Student: The target is a bacterial oxidoreductase of the short-chain dehydrogenase/reductase family.

Its sequence: MKSRDNKYTVITGSSSGIGYATAIAFAKRDKNLIVITRRKEKLEALKQEIASINANVEVVIKVCDLSSATNAHSLFDDLENYFIETWINNAGFGHYGSVKDQDLDKIETMLHLNIEALTILSTRYVSKY

The starting 94-residue minibinder: SRRRLRLLELVLPEVTEVGGRLVLTLGPMTVVVPDTPDAREAIRDVRREYRRLQRQVRRALRDGRVTRREARRIRRTTARIIELIVDVDDRANR

Co-folded model of the target and the binder:
């Protein structure tokens, strides 16, 4: 019998900043994770840290560049066999870590660039379930 | 600067229901969980803390520079919001 106990939380933008911290917090609560960013080495480091913190947590790595809508659709299709109970999207990875080196115009531009792919993922997730 | 503040206000902590799911928007982060009464209750705590974060960010950006103390406060509040999001997930997916 396929178990619903194989439940996952998706976290995009999980290789640094708030996304990374979010992944750690979920792993400490025994949440299996699907972690997504374009920086493979950062995701491998995250998975290794989670394994040292909580060996009971499965971490699935998906390397994906979400700068394009096509990649967002392909990523969602690639996840079709996972039961995803929670989806977390992160954009603007540097904002919360070093605000003094950023201005509002750059923050606005970064939000606009990330919104399309993340909107596609969120819309498809809500539509599937 | 008034325009910049307005843009920060457009990244409001919003909750909408779509297809049996709650979509919680917290600035650059979107969290999608099942719609349950327990999740709705936990989300109120997230929204309260997010409004605190908005005040901290708005104050820190007022003169165009963020001090080290302001940055630490923002990071601490962000960490608390993350823990509250895990609580939302726990209560939504029991």

Where does the binder sit?

Tutor: Its third strand pairs with the target strand around W87 and N89, and its third helix lies against the target helix running from I18 to R29. Its first two strands reach target Y125, V126 and Y129. All structures and binding effects here are computed predictions, not measurements. Each mutant is compared with the reference, the best design so far.

Student: What does D90->E in the binder's third helix do?

Tutor: It is predicted to be beneficial and becomes the reference. Aspartate forms salt bridges with target R29 and K31; glutamate keeps the first and packs against K31. Its extra methylene may place the charge more comfortably.

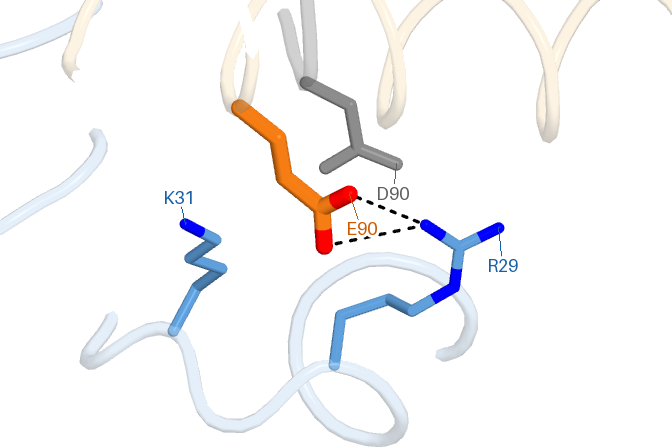
D90->E, with the old side chain gray, the new one orange, and target R29 and K31 blue. Each close-up shows one of several predicted models, with close polar atoms joined by dashes; the discussion ignores those that don't recur across predictions.

Student: And R21->V + I82->M?

Tutor: The pair is predicted to be strongly deleterious. In the reference, R21 on the second strand lies against target V126 and Y129, while I82 on the third helix meets target A21 and T22. The mutant has no reliable placement, and neither edit can be singled out.

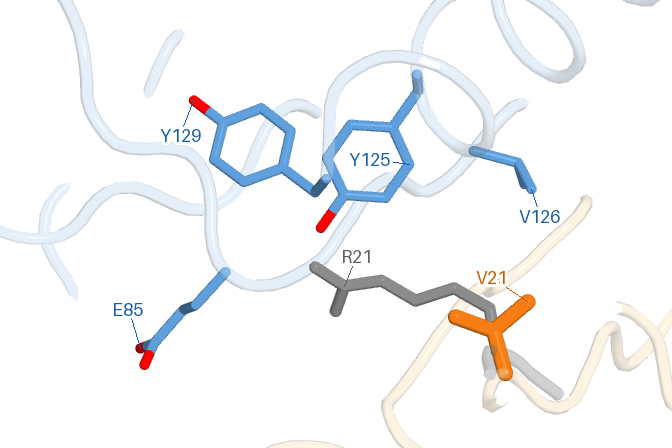
R21->V, overlaid on the reference pose near target Y125, V126 and Y129.

Student: What about R21->I + E90->Y?

Tutor: This is also predicted to be strongly deleterious, with no convincing docking. Isoleucine lacks arginine's reach, and tyrosine cannot form the salt bridge to target R29. Either loss could matter.

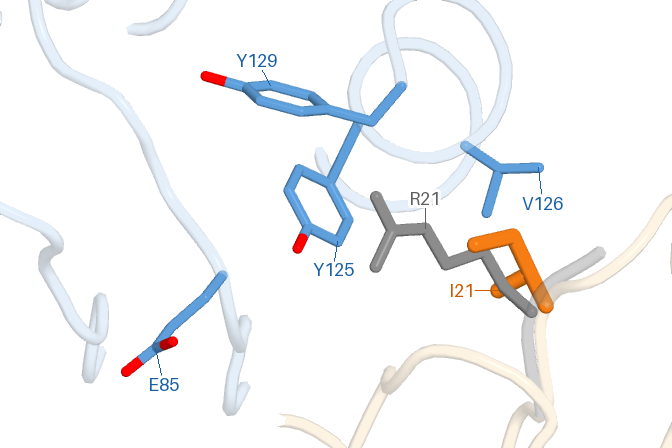
R21->I, overlaid on the reference pose near target Y125, V126 and Y129.

Student: How does P28->G, in the loop before the third strand, fare?

Tutor: It is predicted to be deleterious. Glycine keeps the backbone hydrogen bond to target A91 but gives up proline's packing there. That loss, or a floppier loop, may outweigh the contacts gained elsewhere.

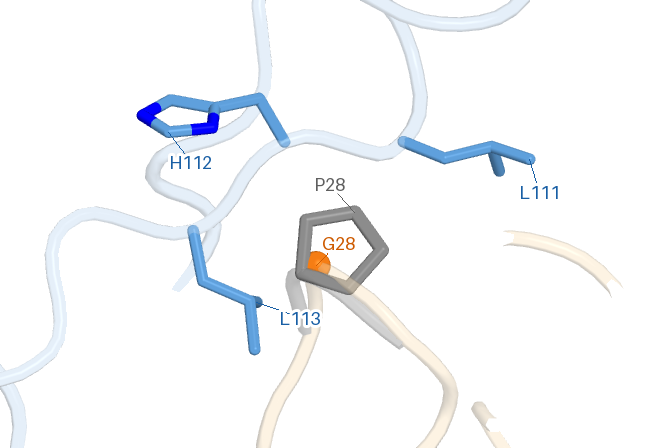
P28->G, with the old binder overlaid on the new pose near target L111, H112 and L113.

Student: And M29->I + E83->D?

Tutor: Together they are predicted to be strongly deleterious, leaving the pose uncertain. In the reference, M29 on the third strand rests on target I88 and N90, and E83 on the third helix pairs with target R29. Branching at 29 or a shorter acid at 83 could be responsible.

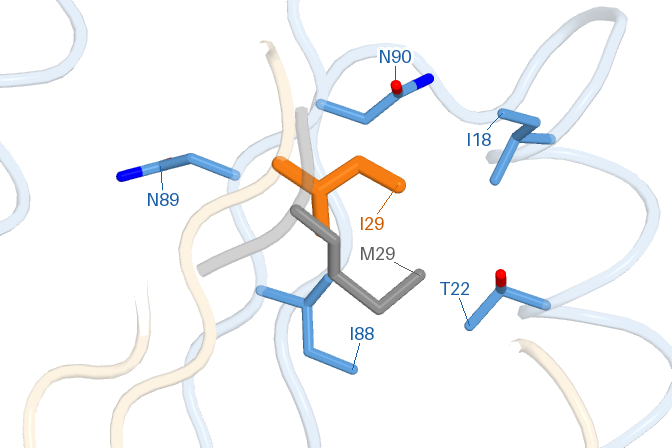
M29->I beside target I18, T22, I88, N89 and N90.

Student: What happens with V86->I?

Tutor: That single added carbon is predicted to be strongly deleterious. Valine, on the third helix, nestles among target A25, F26 and R29, whereas the mutant cannot be placed with confidence. The space is probably too tight for isoleucine.

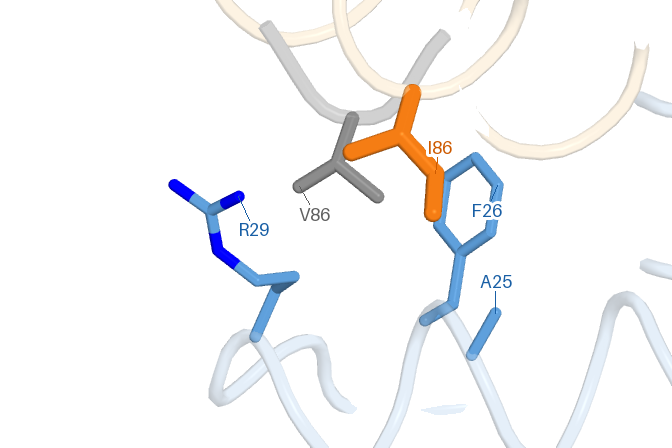
V86->I beside target A25, F26 and R29.

Student: And its neighbour, D87->E?

Tutor: The prediction is neutral, so aspartate stays. Its salt bridge with target R29 disappears, and glutamate finds no lasting partner. Binder E83 and E90 also engage that arginine, which may make this bridge dispensable.

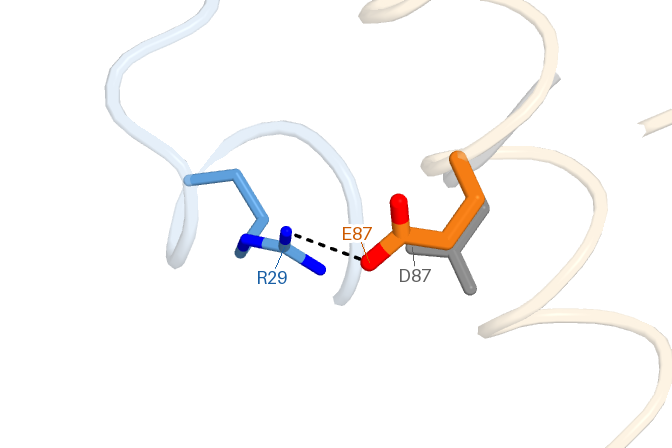
D87->E near target R29.

Student: What does D89->Y do?

Tutor: It is predicted to be deleterious. Aspartate, late in the third helix, touches target F26, pairs with K31 and hydrogen-bonds to T86, but sits near the like charge of target E85. Tyrosine packs against these residues and hydrogen-bonds to E85. However, the binder shifts, and its V18 and R21 come off target V126, suggesting that the ring is too bulky.

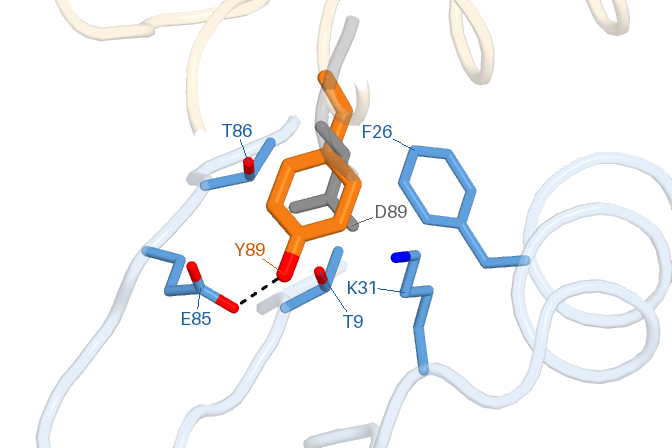
D89->Y among target F26, K31, E85 and T86.

Student: And P28->G + D89->S?

Tutor: This mutant is predicted to be strongly beneficial, and both edits enter the reference. Glycine again keeps the backbone bond to target A91. Serine retains the contact with target F26 and the hydrogen bond to T86 without putting a negative charge beside E85, while binder E90 takes over the salt bridge to target K31. Since P28->G alone is unfavorable, serine probably drives the gain, although it is seen only alongside glycine.

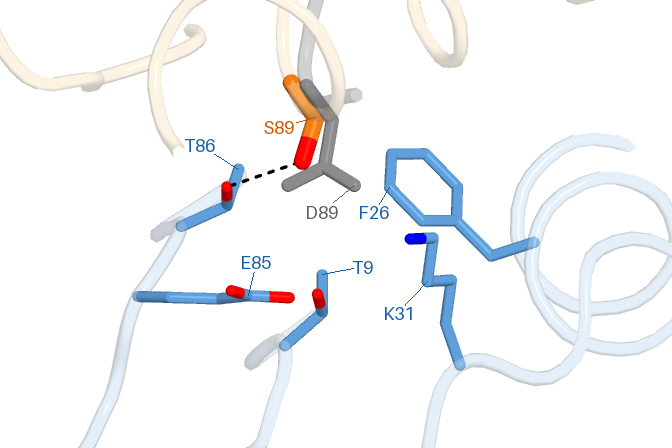
D89->S among target F26, K31, E85 and T86.

Student: How about R21->G?

Tutor: A deleterious effect is predicted. Arginine's long side chain covers target V126 and Y129, while glycine only grazes V126. Lost packing is the likely cost.

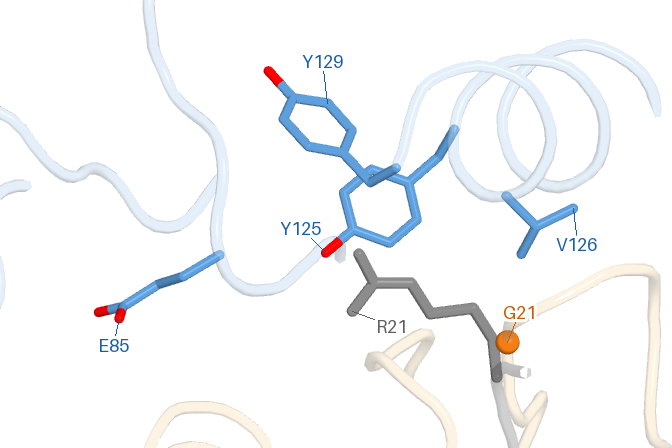
R21->G near target Y125, V126 and Y129.

Student: And R2->W, in the first helix?

Tutor: It is predicted to be neutral and is not kept. The pose moves, but neither side chain makes a persistent contact with the target.

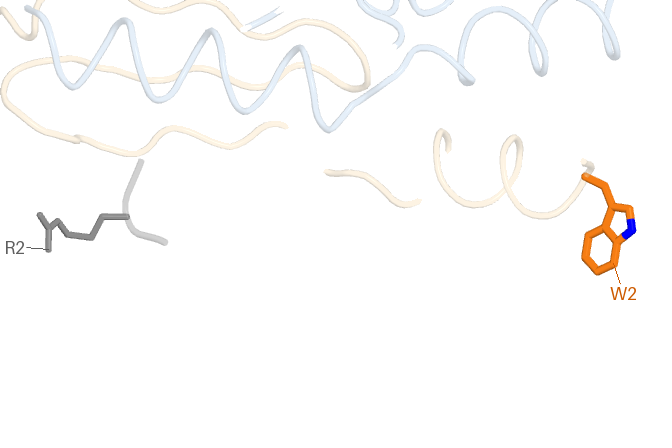
R2->W, with the old binder overlaid on the new pose and no target residue close enough to draw.

Student: What about R4->H?

Tutor: This too is predicted to be neutral, and the reference stands. Arginine has no stable partner in the reference; histidine touches target D105, apparently to little effect.

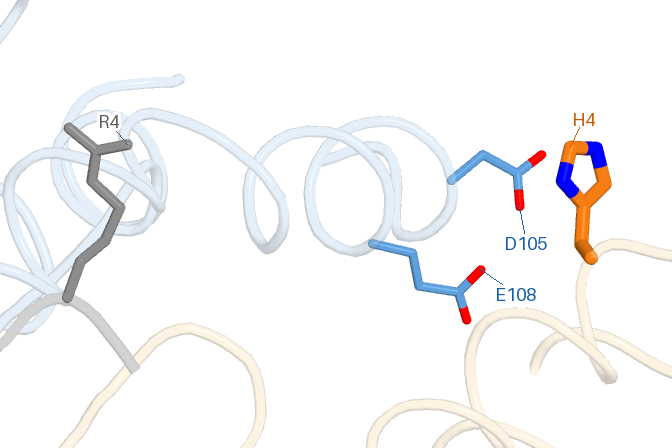
R4->H, with the old binder overlaid on the new pose near target D105 and E108.

Student: What does E83->D do by itself?

Tutor: Alone it is predicted to be neutral, so glutamate remains. The shorter acid loses the salt bridge to target R29 and merely brushes A25, while binder M29 and Y50 gain contact with target F93. This casts suspicion on M29->I in the earlier pair, though the reference has since changed.

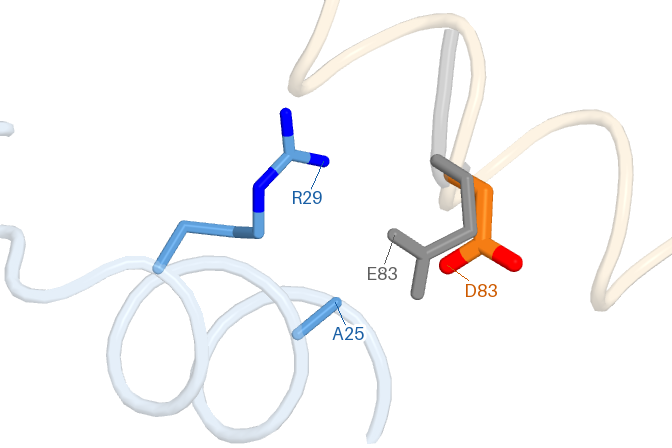
E83->D near target A25 and R29.

Student: And V18->A + D87->P?

Tutor: That combination is predicted to be strongly deleterious. Alanine on the first strand still touches target V126, but the pose shifts and binder positions 83 and 87 both lose their salt bridges to target R29. Proline plausibly distorts the third helix, though the smaller side chain at 18 may contribute.

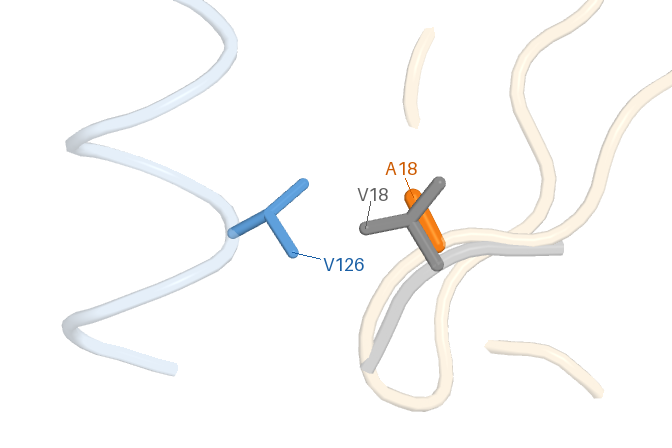
V18->A beside target V126.

Student: What comes of V32->I + L53->M?

Tutor: The pair is predicted to be beneficial and becomes the reference. Isoleucine on the third strand keeps valine's backbone bond to target W87 and its packing on Y125, and also reaches S122. On the second helix, methionine meets target F93, where leucine has no regular contact. Both plausibly add buried surface, but their contributions cannot be separated.

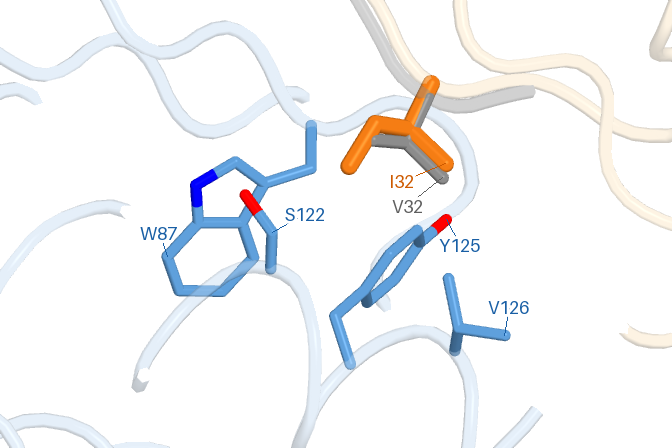
V32->I among target W87, S122, Y125 and V126.

Student: And R21->Y + S89->I?

Tutor: These are predicted to be strongly deleterious, with no trustworthy pose. A rigid ring replaces the flexible arginine that lies over target V126 and Y129, and isoleucine adds bulk while removing serine's hydroxyl beside target T86. Either could spoil the fit.

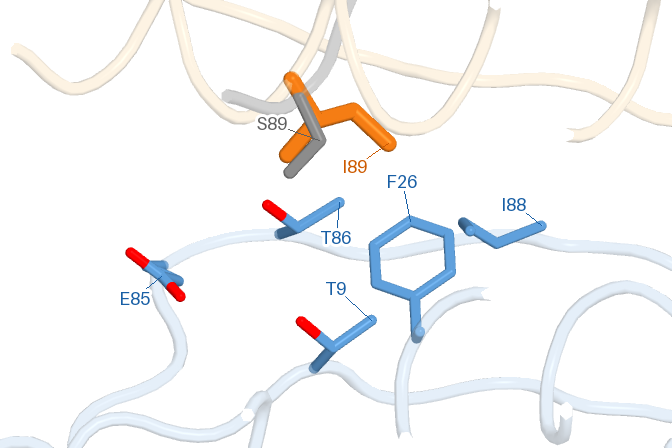
S89->I among target F26, E85, T86 and I88.

Student: What about L8->M?

Tutor: It is predicted to be neutral, and leucine stays. Neither residue at this first-helix position engages the target consistently.

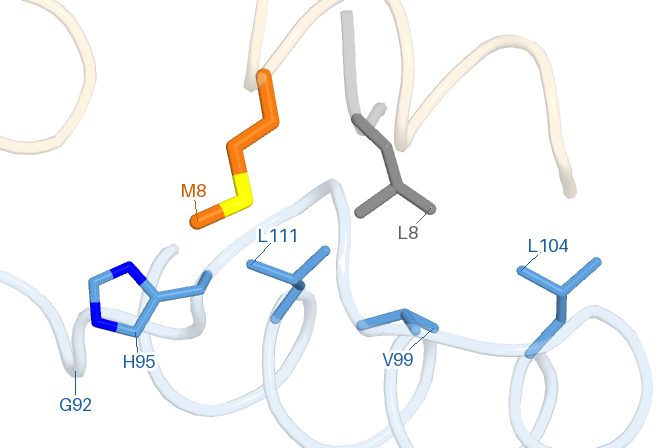
L8->M with target H95, V99, L104 and L111.

Student: Which design is best overall?

Tutor: The one carrying P28->G + V32->I + L53->M + D89->S + D90->E, a set predicted to be strongly beneficial relative to the start.

Its sequence: SRRRLRLLELVLPEVTEVGGRLVLTLGGMTVIVPDTPDAREAIRDVRREYRRMQRQVRRALRDGRVTRREARRIRRTTARIIELIVDVSERANR

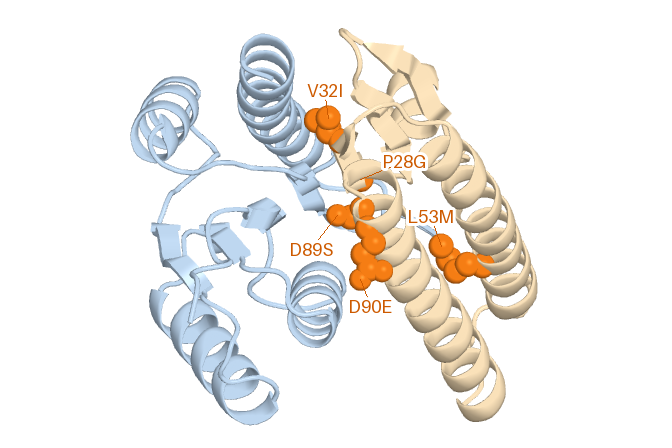
The final complex, with the target pale blue, the binder pale orange and the changed side chains as orange spheres.

Student: So what does this target want from a binder?

Tutor: The predictions favor backbone pairing from binder positions 28, 30 and 32 to target A91, N89 and W87, surrounded by hydrophobic packing. Binder M29 covers target I88 and F93, while binder I32 and M53, favored as a pair, reach target Y125 and F93 respectively. At binder position 21, the long arginine over target V126 and Y129 is worth keeping: every mutant replacing it fares worse, though only glycine is tried alone.

Along the third helix, they favor a compact valine at 86 against target A25 and F26, a small uncharged hydrogen-bonding residue at 89 for target T86, and glutamate at 90 for target R29 and K31. They argue against extra bulk at 86 or 89 and, more tentatively, against an acid beside target E85, branching at 29 and proline within that helix.